# Side-chain changes in a nanobody designed against a STAS/SEC14 domain-containing protein

The starting design was a 123-residue nanobody (VHH) that sat across a largely helical surface of its target, a STAS/SEC14 domain-containing protein from Nostocales. All structures and binding outcomes described here were computed rather than measured.

The target sequence, which may represent one domain of the protein: MYKVEAQVDTKQLLQAVEQMPQPDFETFVIQVLKLRAQRQVQSLSLSESELILKIKQSIPDDIQQQFNELIEKQRSMALTDAEHARLIQLTDQIEDLDAKRIEYLAQLAQLKQKSLVEVMQDLSIHPPACV

The starting binder sequence: QVQLQESGGGLVQAGGSLRLSCTASGRTEGVRGTGWFRQAPGKDREFVAAIFRAGGFPDNAGSVKGRFTISRDNAKNTVYLQMNSLKPEDTAVYYCAAILSLQNLNDESLLYWGQGTQVTVSS

Backbone model:
């Protein structure tokens, strides 16, 4: 048996469908309605996608960059006293932002029937498509 | 620079209770949560419970939900794991971990581990 994959635009599909015998056309319409219903179920999972996006957007880039730089200096034992005080200040700022992130993570965890840490691990291993 | 010391492990009969402690010292700035993980012989390390600095919300793995309770004493920089209704399956080395990132738990540079404490539950 021989199979070929072809690229078909929507106009060509409609032309083919218009030419179907009536029994085949009715069957095709039912199958299309089933696909539409499946897509609507996938779009209901859209709230999961919205939660993931809100989780990713919760910390401004400039705050995250300053935090990451100071954490790296802490690891290499290179922090000055002024930088130590700044890291404390940034950690407090990030704590407020983390509270919101945790609210979204908790909603996602409930939706996926997982613990909050398990959801965080999933997002770390399989990050959503990049923006 | 952050140092974690676990205590409270030991031998206990099935149905019994233990309380583990994880005390943080050194430079703790940047720590966003504290968690407990465990590793039984021949198995991978698994998540047990965590508590996050923001909001103080506890989180438990399904396998210990209802039996284990995590709590935090900020004045002592100490996180407690109260383990009740212990089963032989809970036998493991329990590790405390400091969590520096809520986005990347797989980066070892963003997790600091304690030395571990043995918990043994006899049947």
């Amino acid at each position: 048996m021989y199979k070929v994959e072809a690229q078909v635009d929507t106009k060509q599909l409609l032309q083919a469908v218009e030419q179907m015998p009536q029994p085949d056309f009715e069957t095709f319409v039912i199958q299309v309605l089933k696909l539409r219903a499946q897509r609507q179920v996938q779009s209901l999972s859209l709230s999961e996608s919205e939660l993931i996006l809100k989780i990713k957007q919760s910390i401004p880039d400039d705050i995250q960059q300053q935090f990451n730089e100071l954490i790296e200096k802490q690891r290499s034992m290179a922090l000055t006293d002024a930088e130590h005080a700044r890291l404390i200040q940034l950690t407090d700022q990030i704590e407020d932002l983390d509270a919101k992130r945790i609210e979204y993570l908790a909603q996602l965890a409930q939706l996926k029937q997982k613990s909050l840490v398990e959801v965080m691990q999933d997002l770390s291993i399989h990050p959503p498509a990049c923006v | 620079q952050v140092q974690l010391q676990e205590s409270g492990g030991g031998l206990v009969q099935a149905g019994g209770s233990l309380r583990l402690s994880c005390t943080a010292s050194g430079r703790t700035e940047g720590v966003r949560g504290t968690g407990w993980f465990r590793q039984a012989p021949g198995k991978d390390r698994e998540f047990v419970a965590a508590i996050f600095r923001a909001g103080g919300f506890p989180d438990n793995a399904g396998s210990v939900k209802g039996r284990f309770t995590i709590s935090r004493d900020n004045a002592k920089n100490t996180v407690y794991l109260q383990m009740n209704s212990l089963k032989p399956e809970d036998t493991a080395v329990y590790y405390c971990a400091a969590i520096l990132s809520l986005q990347n738990l797989n980066d070892e540079s963003l997790l600091y581990w304690g030395q571990g404490t043995q918990v043994t539950v006899s049947s």

Residues are numbered sequentially along each chain, without an antibody numbering scheme.

All three of the binder's complementarity-determining regions (CDRs) reached the target. CDR1 lay against target H84, L87 and T91, and its R32 formed a salt bridge with target D98. CDR2 met the acidic target residue E95 and a hydrophobic patch made of I102, L116, V117 and M120. CDR3 extended from that patch to target R75.

## Trial 1: L102D

With L102D in CDR3, the running best, still the starting design, was predicted to remain by far the better binder. Binder L102 had rested against target D98, R101, I102 and M120, whereas the variant could not be placed reliably. Aspartate probably offered too little nonpolar surface to target I102 and M120, while bringing a negative charge near D98. The change was dropped.

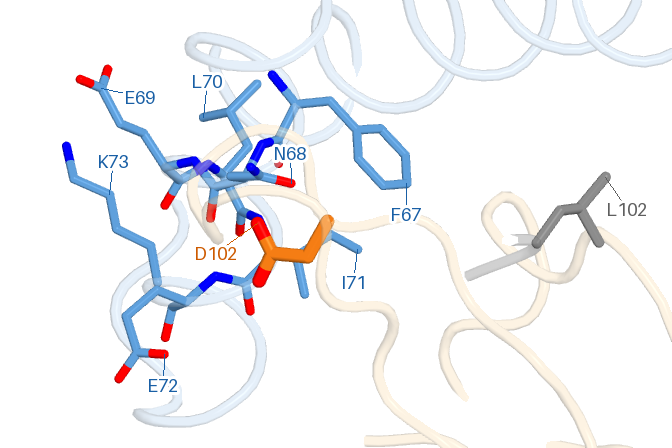
L102D laid onto the earlier pose, with the old side chain in gray, the new one in orange and target residues, including F67, N68 and I71, in blue. Here and below, any dashes link polar atoms that lie close in one sampled model; the description keeps to bonds found in a majority of the models.

## Trial 2: G30F, A54V and Y112K

The computed binding outlook for G30F, A54V and Y112K was strongly negative, and none was kept. The backbone of binder G30 had hydrogen-bonded to target T91, binder A54 had fitted against target E95, D98 and A99, and binder Y112 had both touched and hydrogen-bonded to target R75. No dependable pose emerged. The larger side chains may have crowded the helix, or lysine may have repelled target R75, but these effects could not be separated.

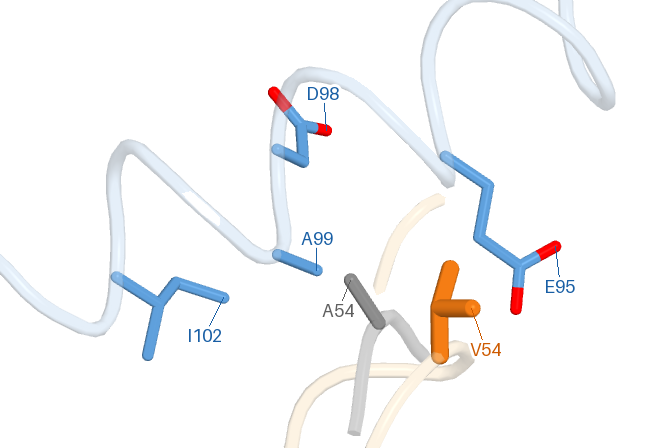
A54V overlaid on the earlier pose beside target E95, D98, A99 and I102.

## Trial 3: L102Q

Given L102Q, binding was expected to be greatly diminished, so leucine stayed. Its packing against target D98, R101, I102 and M120 again gave way to an uncertain placement. Because glutamine is neutral, charge alone could not explain both substitutions. The likelier common cause was the loss of a well-fitting hydrophobic side chain.

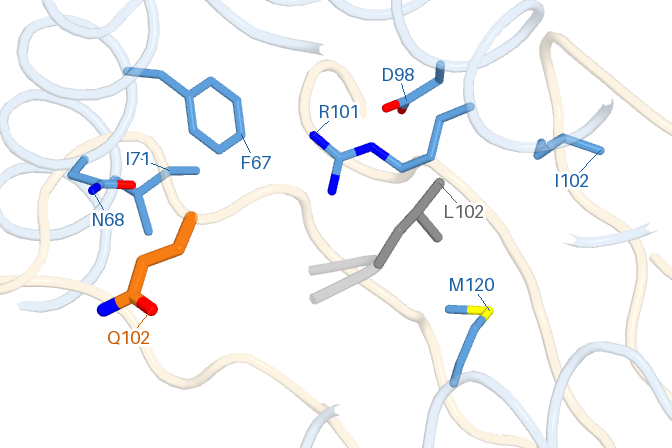
L102Q laid onto the earlier pose, with target D98, R101, I102 and M120 among the residues drawn.

## Trial 4: R53G, N104L and L110E

Against R53G, N104L and L110E, the running best was predicted to be the better binder, and it was retained. Binder K53 aside, the main known contact at stake was the salt bridge from binder R53 to target E95, since binder N104 and L110 had only grazed target S124 and R75, respectively. Glycine cannot form that bridge, which may have mattered, although the variant had no trustworthy pose and no change was isolated.

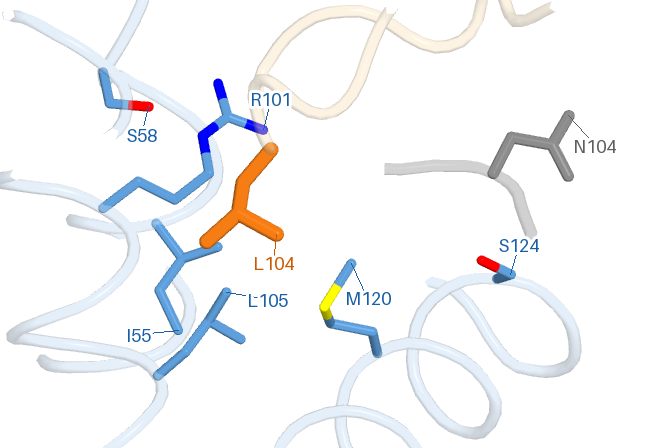
N104L overlaid on the earlier pose near target R101, M120 and S124.

## Trial 5: E29L

For E29L in CDR1, the modelled binding outlook was negative, and the variant was set aside. Binder E29 had hydrogen-bonded to target H84 and lain against H84 and L87. Leucine's side chain cannot make that bond. With the variant's position unresolved, the contacts did not show whether it gained anything in return in this background.

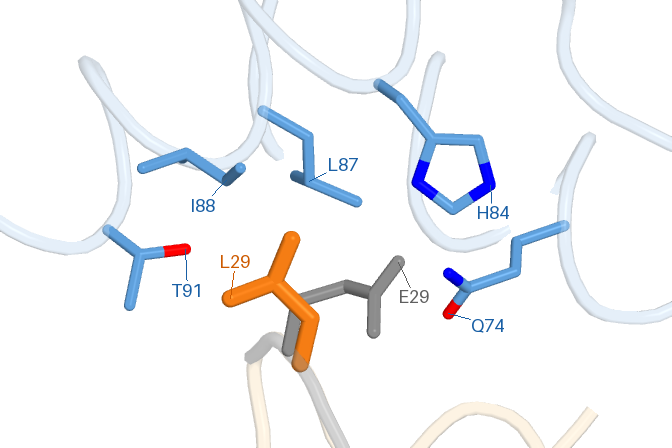
E29L with target Q74, H84, L87, I88 and T91.

## Trial 6: D59R

D59R in CDR2 was expected to weaken binding greatly and was rejected. Binder D59 had sat against target S115 and L116, hydrogen-bonding to the backbone of L116 and V117, while the arginine variant found no clear placement. A short carboxylate is well suited to accepting hydrogen bonds from backbone amides exposed at the start of a helix. Arginine, a long, positively charged donor, presumably could not fill that role.

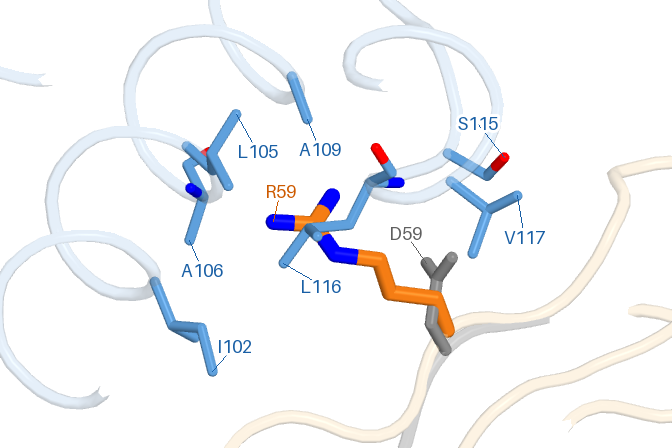
D59R laid onto the earlier pose near target S115, L116 and V117.

## Trial 7: R53K

With R53K, the running best was predicted to be outperformed as a binder, and the change was carried forward. Lysine preserved both the packing and the salt bridge that arginine had made with target E95. Elsewhere, binder R32 gained a hydrogen bond to target Q64 and contact with F67, while binder Q103 came against target Q64. The benefit may therefore have come from a small resettling of the interface around a preserved charge pair.

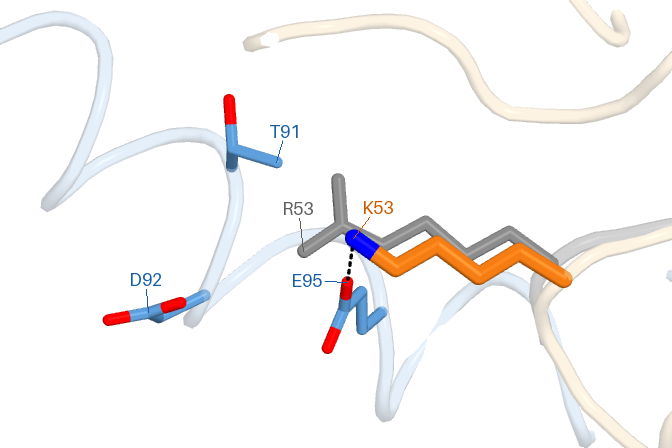
R53K beside target T91, D92 and E95.

## Trial 8: E29L, F57Y and L100Y

The predicted binding outlook for E29L, F57Y and L100Y was positive, and all three joined R53K in the running best. Binder L29 gave up the hydrogen bond to target H84 but kept contact with H84, L87 and I88 and extended it to T91. Binder F57 had lacked a stable partner, whereas Y57 lay against target I102, A106 and L116. Binder Y100 touched target I71, as leucine had.

Elsewhere, binder S109 gained contact with target E72, and the backbone of binder L111 hydrogen-bonded to target R75. Binder R27 and Y112 lost their packing against target H84 and R75, respectively. Broader hydrophobic coverage plausibly helped, but no single change could be credited. Since E29L alone had been unfavorable, it either depended on its new background or was outweighed by its companions.

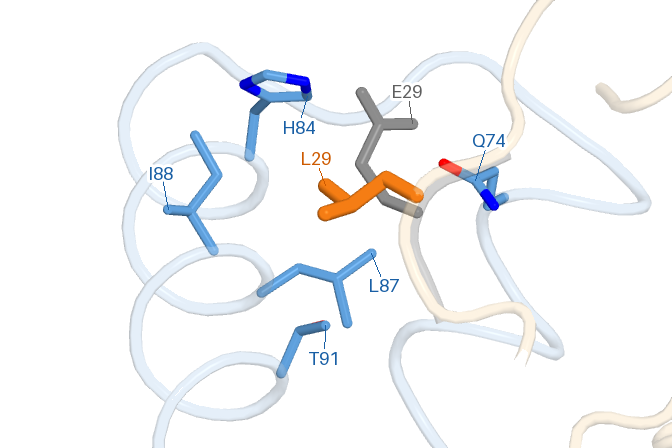
E29L in the combined variant, with target H84, L87, I88 and T91.

## Trial 9: L29Y, E108Q and S109Y

Given L29Y, E108Q and S109Y, much weaker binding was expected, and the set was discarded. Binder L29 had nestled among target H84, L87, I88 and T91. Binder E108 and S109 had made backbone hydrogen bonds to target R75, with S109 also touching target E72. Either tyrosine might have been too bulky for its site, but there was no reliable pose to confirm this.

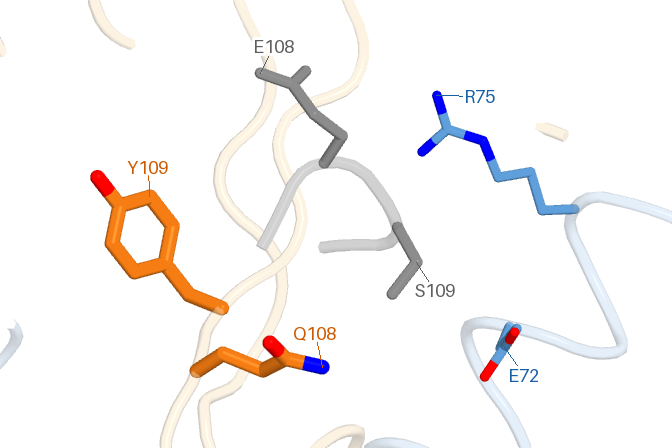
S109Y and E108Q overlaid on the earlier pose beside target E72 and R75.

## Trial 10: Q103Y

Compared with the Q103Y variant, the running best was predicted to bind far better, so glutamine remained. Binder Q103 had lain against target Q64 and R101, and the variant's contacts could not be established. A flexible amide probably suited these polar neighbors better than a large, rigid ring.

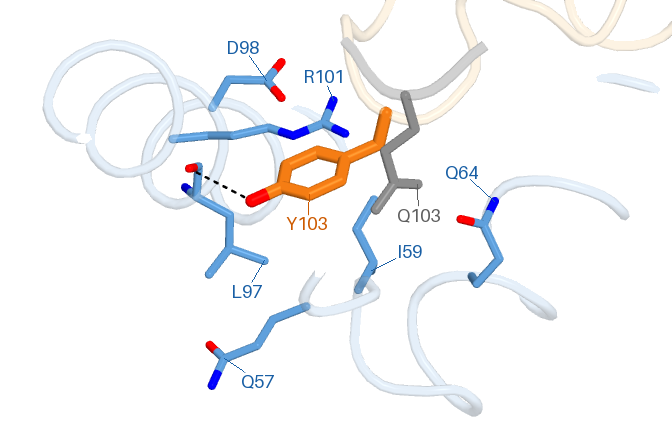
Q103Y with nearby target residues, including Q64, D98 and R101.

## Trial 11: G55L

For G55L in CDR2, the computed binding outlook was favorable, and the change entered the running best. Glycine had made no persistent contact, whereas leucine reached target A99, although binder Y57 lost contact with target A106. Alanine's small side chain leaves room on a helix surface, and covering it with leucine probably buried additional nonpolar area.

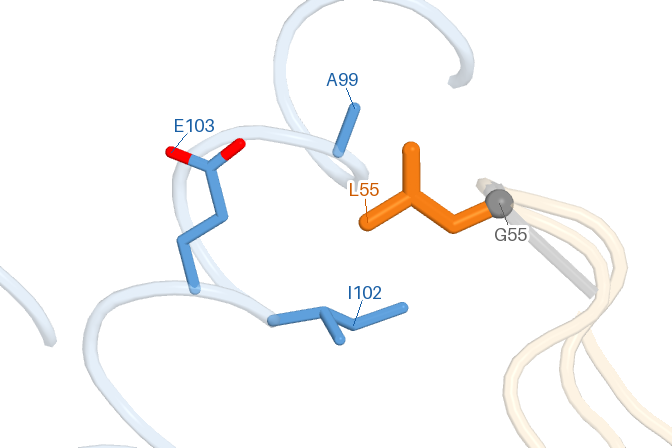
G55L beside target A99, I102 and E103.

## Trial 12: P58T

Given P58T, binding was expected to be essentially unaltered, and the change was not adopted. Binder P58 had no consistent target partner, while T58 formed a backbone hydrogen bond to target K34. This added bond, outside the main site, apparently brought little net benefit.

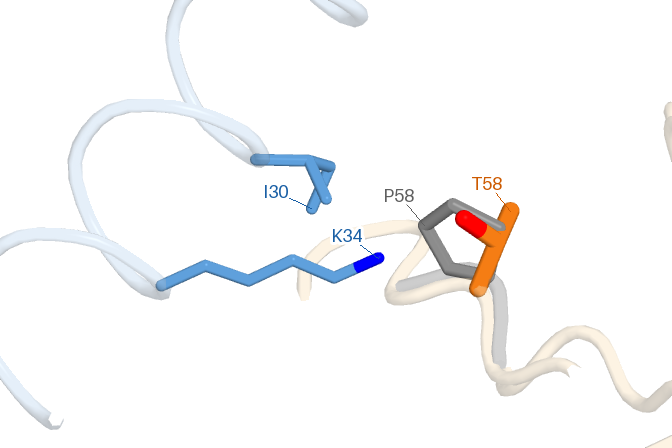
P58T near target I30 and K34, with the old binder laid onto the new pose.

## Trial 13: P58T, L102P and N104P

Against P58T, L102P and N104P together, the running best remained much the better predicted binder. Binder P58 had made no lasting contact, and N104 had only brushed target S124. Binder L102, however, had by now added a backbone hydrogen bond with target R101 to its packing. The variant could not be positioned with confidence. Proline restricts the backbone and lacks an amide hydrogen, so the new prolines may have distorted CDR3.

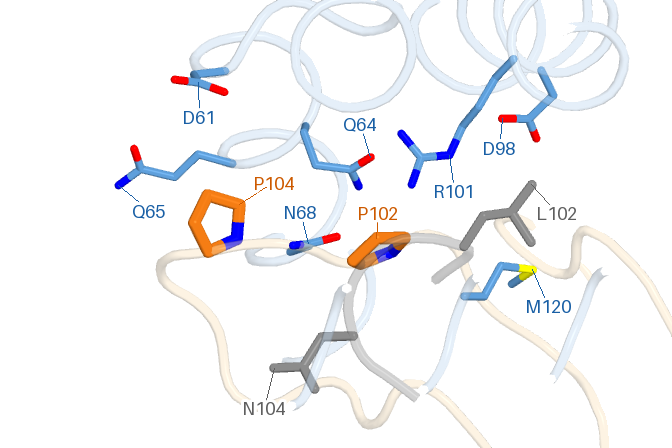
L102P and N104P laid onto the earlier pose near target Q64, D98, R101 and M120.

## Trial 14: L102P

The modelled binding outlook for L102P alone was strongly negative, and it was rejected. Leucine's contacts with target D98, R101, I102 and M120 disappeared, and proline merely skimmed target P127 and P128 in a shifted pose. Binder Y100 gained contact with target F67, but binder R32, F47 and F52 lost theirs with target F67, V117 and I102, respectively. Together with the aspartate and glutamine results, this suggested that binder L102 anchored the wider interface.

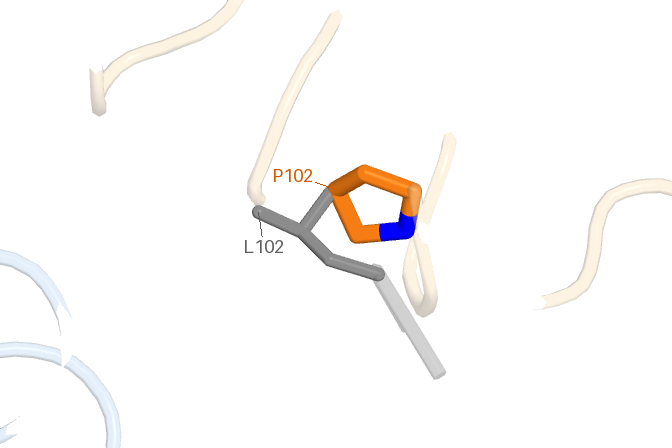
L102P with the old binder laid onto the new pose and no target residue close enough to be drawn.

## Trial 15: L102P, N104P and L105V

Given L102P, N104P and L105V, binding was expected to fall sharply, and the running best stood. In an altered pose, binder P102 touched target R101, L105 and M120, while binder residue 104 grazed target S58 instead of S124. Binder L105 had covered target M120 and Q121, but valine held no stable contact. Binder R32 gained packing against target D98 and I102, and binder F37 against target V117, yet binder L29 left target L87, I88 and T91. The new contacts apparently did not compensate for the displaced ones.

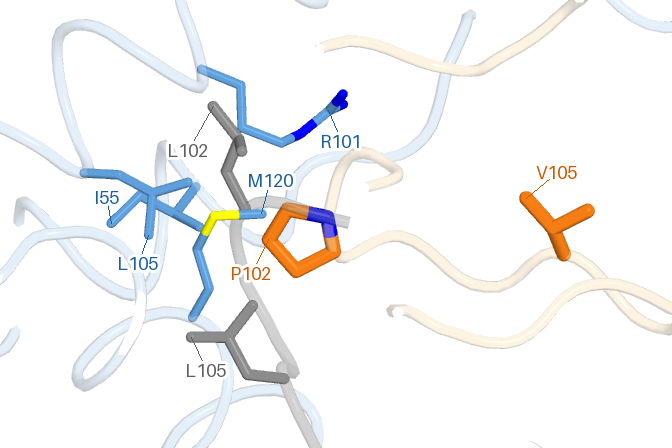
L102P and L105V near target I55, R101, L105 and M120, with the old binder laid onto the new pose.

## Trial 16: N104P

With N104P alone, the running best was predicted to stay the better binder, so asparagine was kept. It had scarcely reached target S124, and proline made similarly marginal contact with target M120, Q121 and S124. Binder Y57 regained target A106, but binder F52 lost target M120, and binder Q103 lost both its packing against target R101 and its backbone hydrogen bond to S124. Position 104 thus seemed to matter through the loop shape that positioned its neighbors.

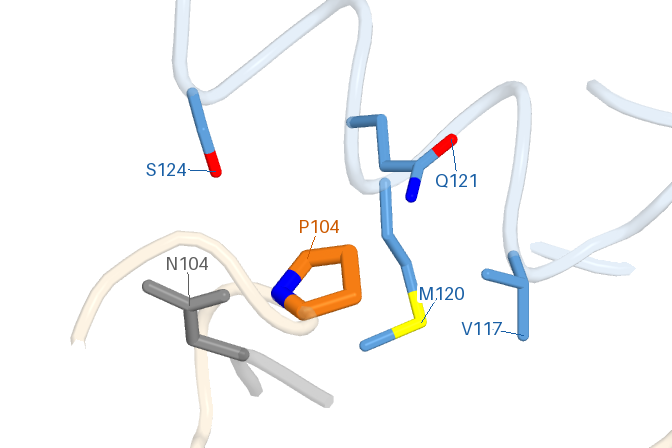
N104P beside target V117, M120, Q121 and S124.

## The design carrying E29L, R53K, G55L, F57Y and L100Y

The overall best design emerged from trial 11. It was predicted to bind far better than the starting design, and its interface was modelled with confidence.

Its sequence: QVQLQESGGGLVQAGGSLRLSCTASGRTLGVRGTGWFRQAPGKDREFVAAIFKALGYPDNAGSVKGRFTISRDNAKNTVYLQMNSLKPEDTAVYYCAAIYSLQNLNDESLLYWGQGTQVTVSS

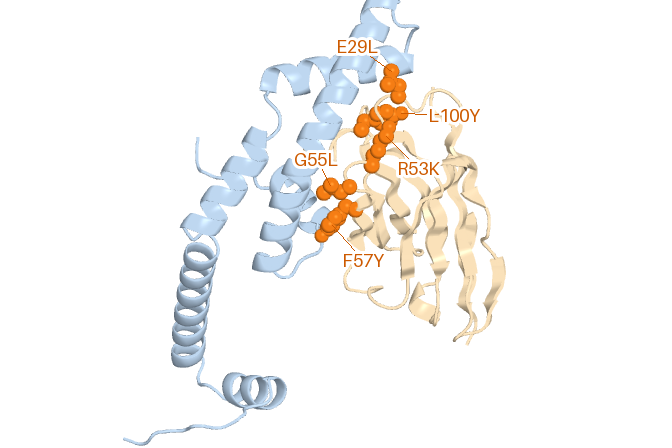
The whole final complex, with the target in pale blue, the binder in pale orange and the side chains that differ from the start as orange spheres.

## What the predictions favored

The predictions favored hydrophobic coverage of target I102, L116, V117 and M120, supplied by binder F47, F52, Y57, L102 and L105. The evidence was strongest for leucine at binder position 102, where every replacement was strongly unfavorable. Leucine at binder position 55 usefully added coverage of target A99. Binder L29, Y57 and Y100 were supported only as a group.

Around this core, the favored binder paired K53 with target E95, where lysine did better than arginine, and R32 with target D98. It kept a short acceptor, D59, against the backbone of target L116 and V117, and a flexible polar residue, Q103, beside target Q64 and R101. Its CDR3 backbone also hydrogen-bonded to target R75.

The predictions argued against aspartate, glutamine or proline at binder position 102, arginine at 59, tyrosine at 103 and proline at 104. Overall, they favored adding nonpolar contact beside the core while preserving its leucine anchor, the complementary charges and the shape of CDR3.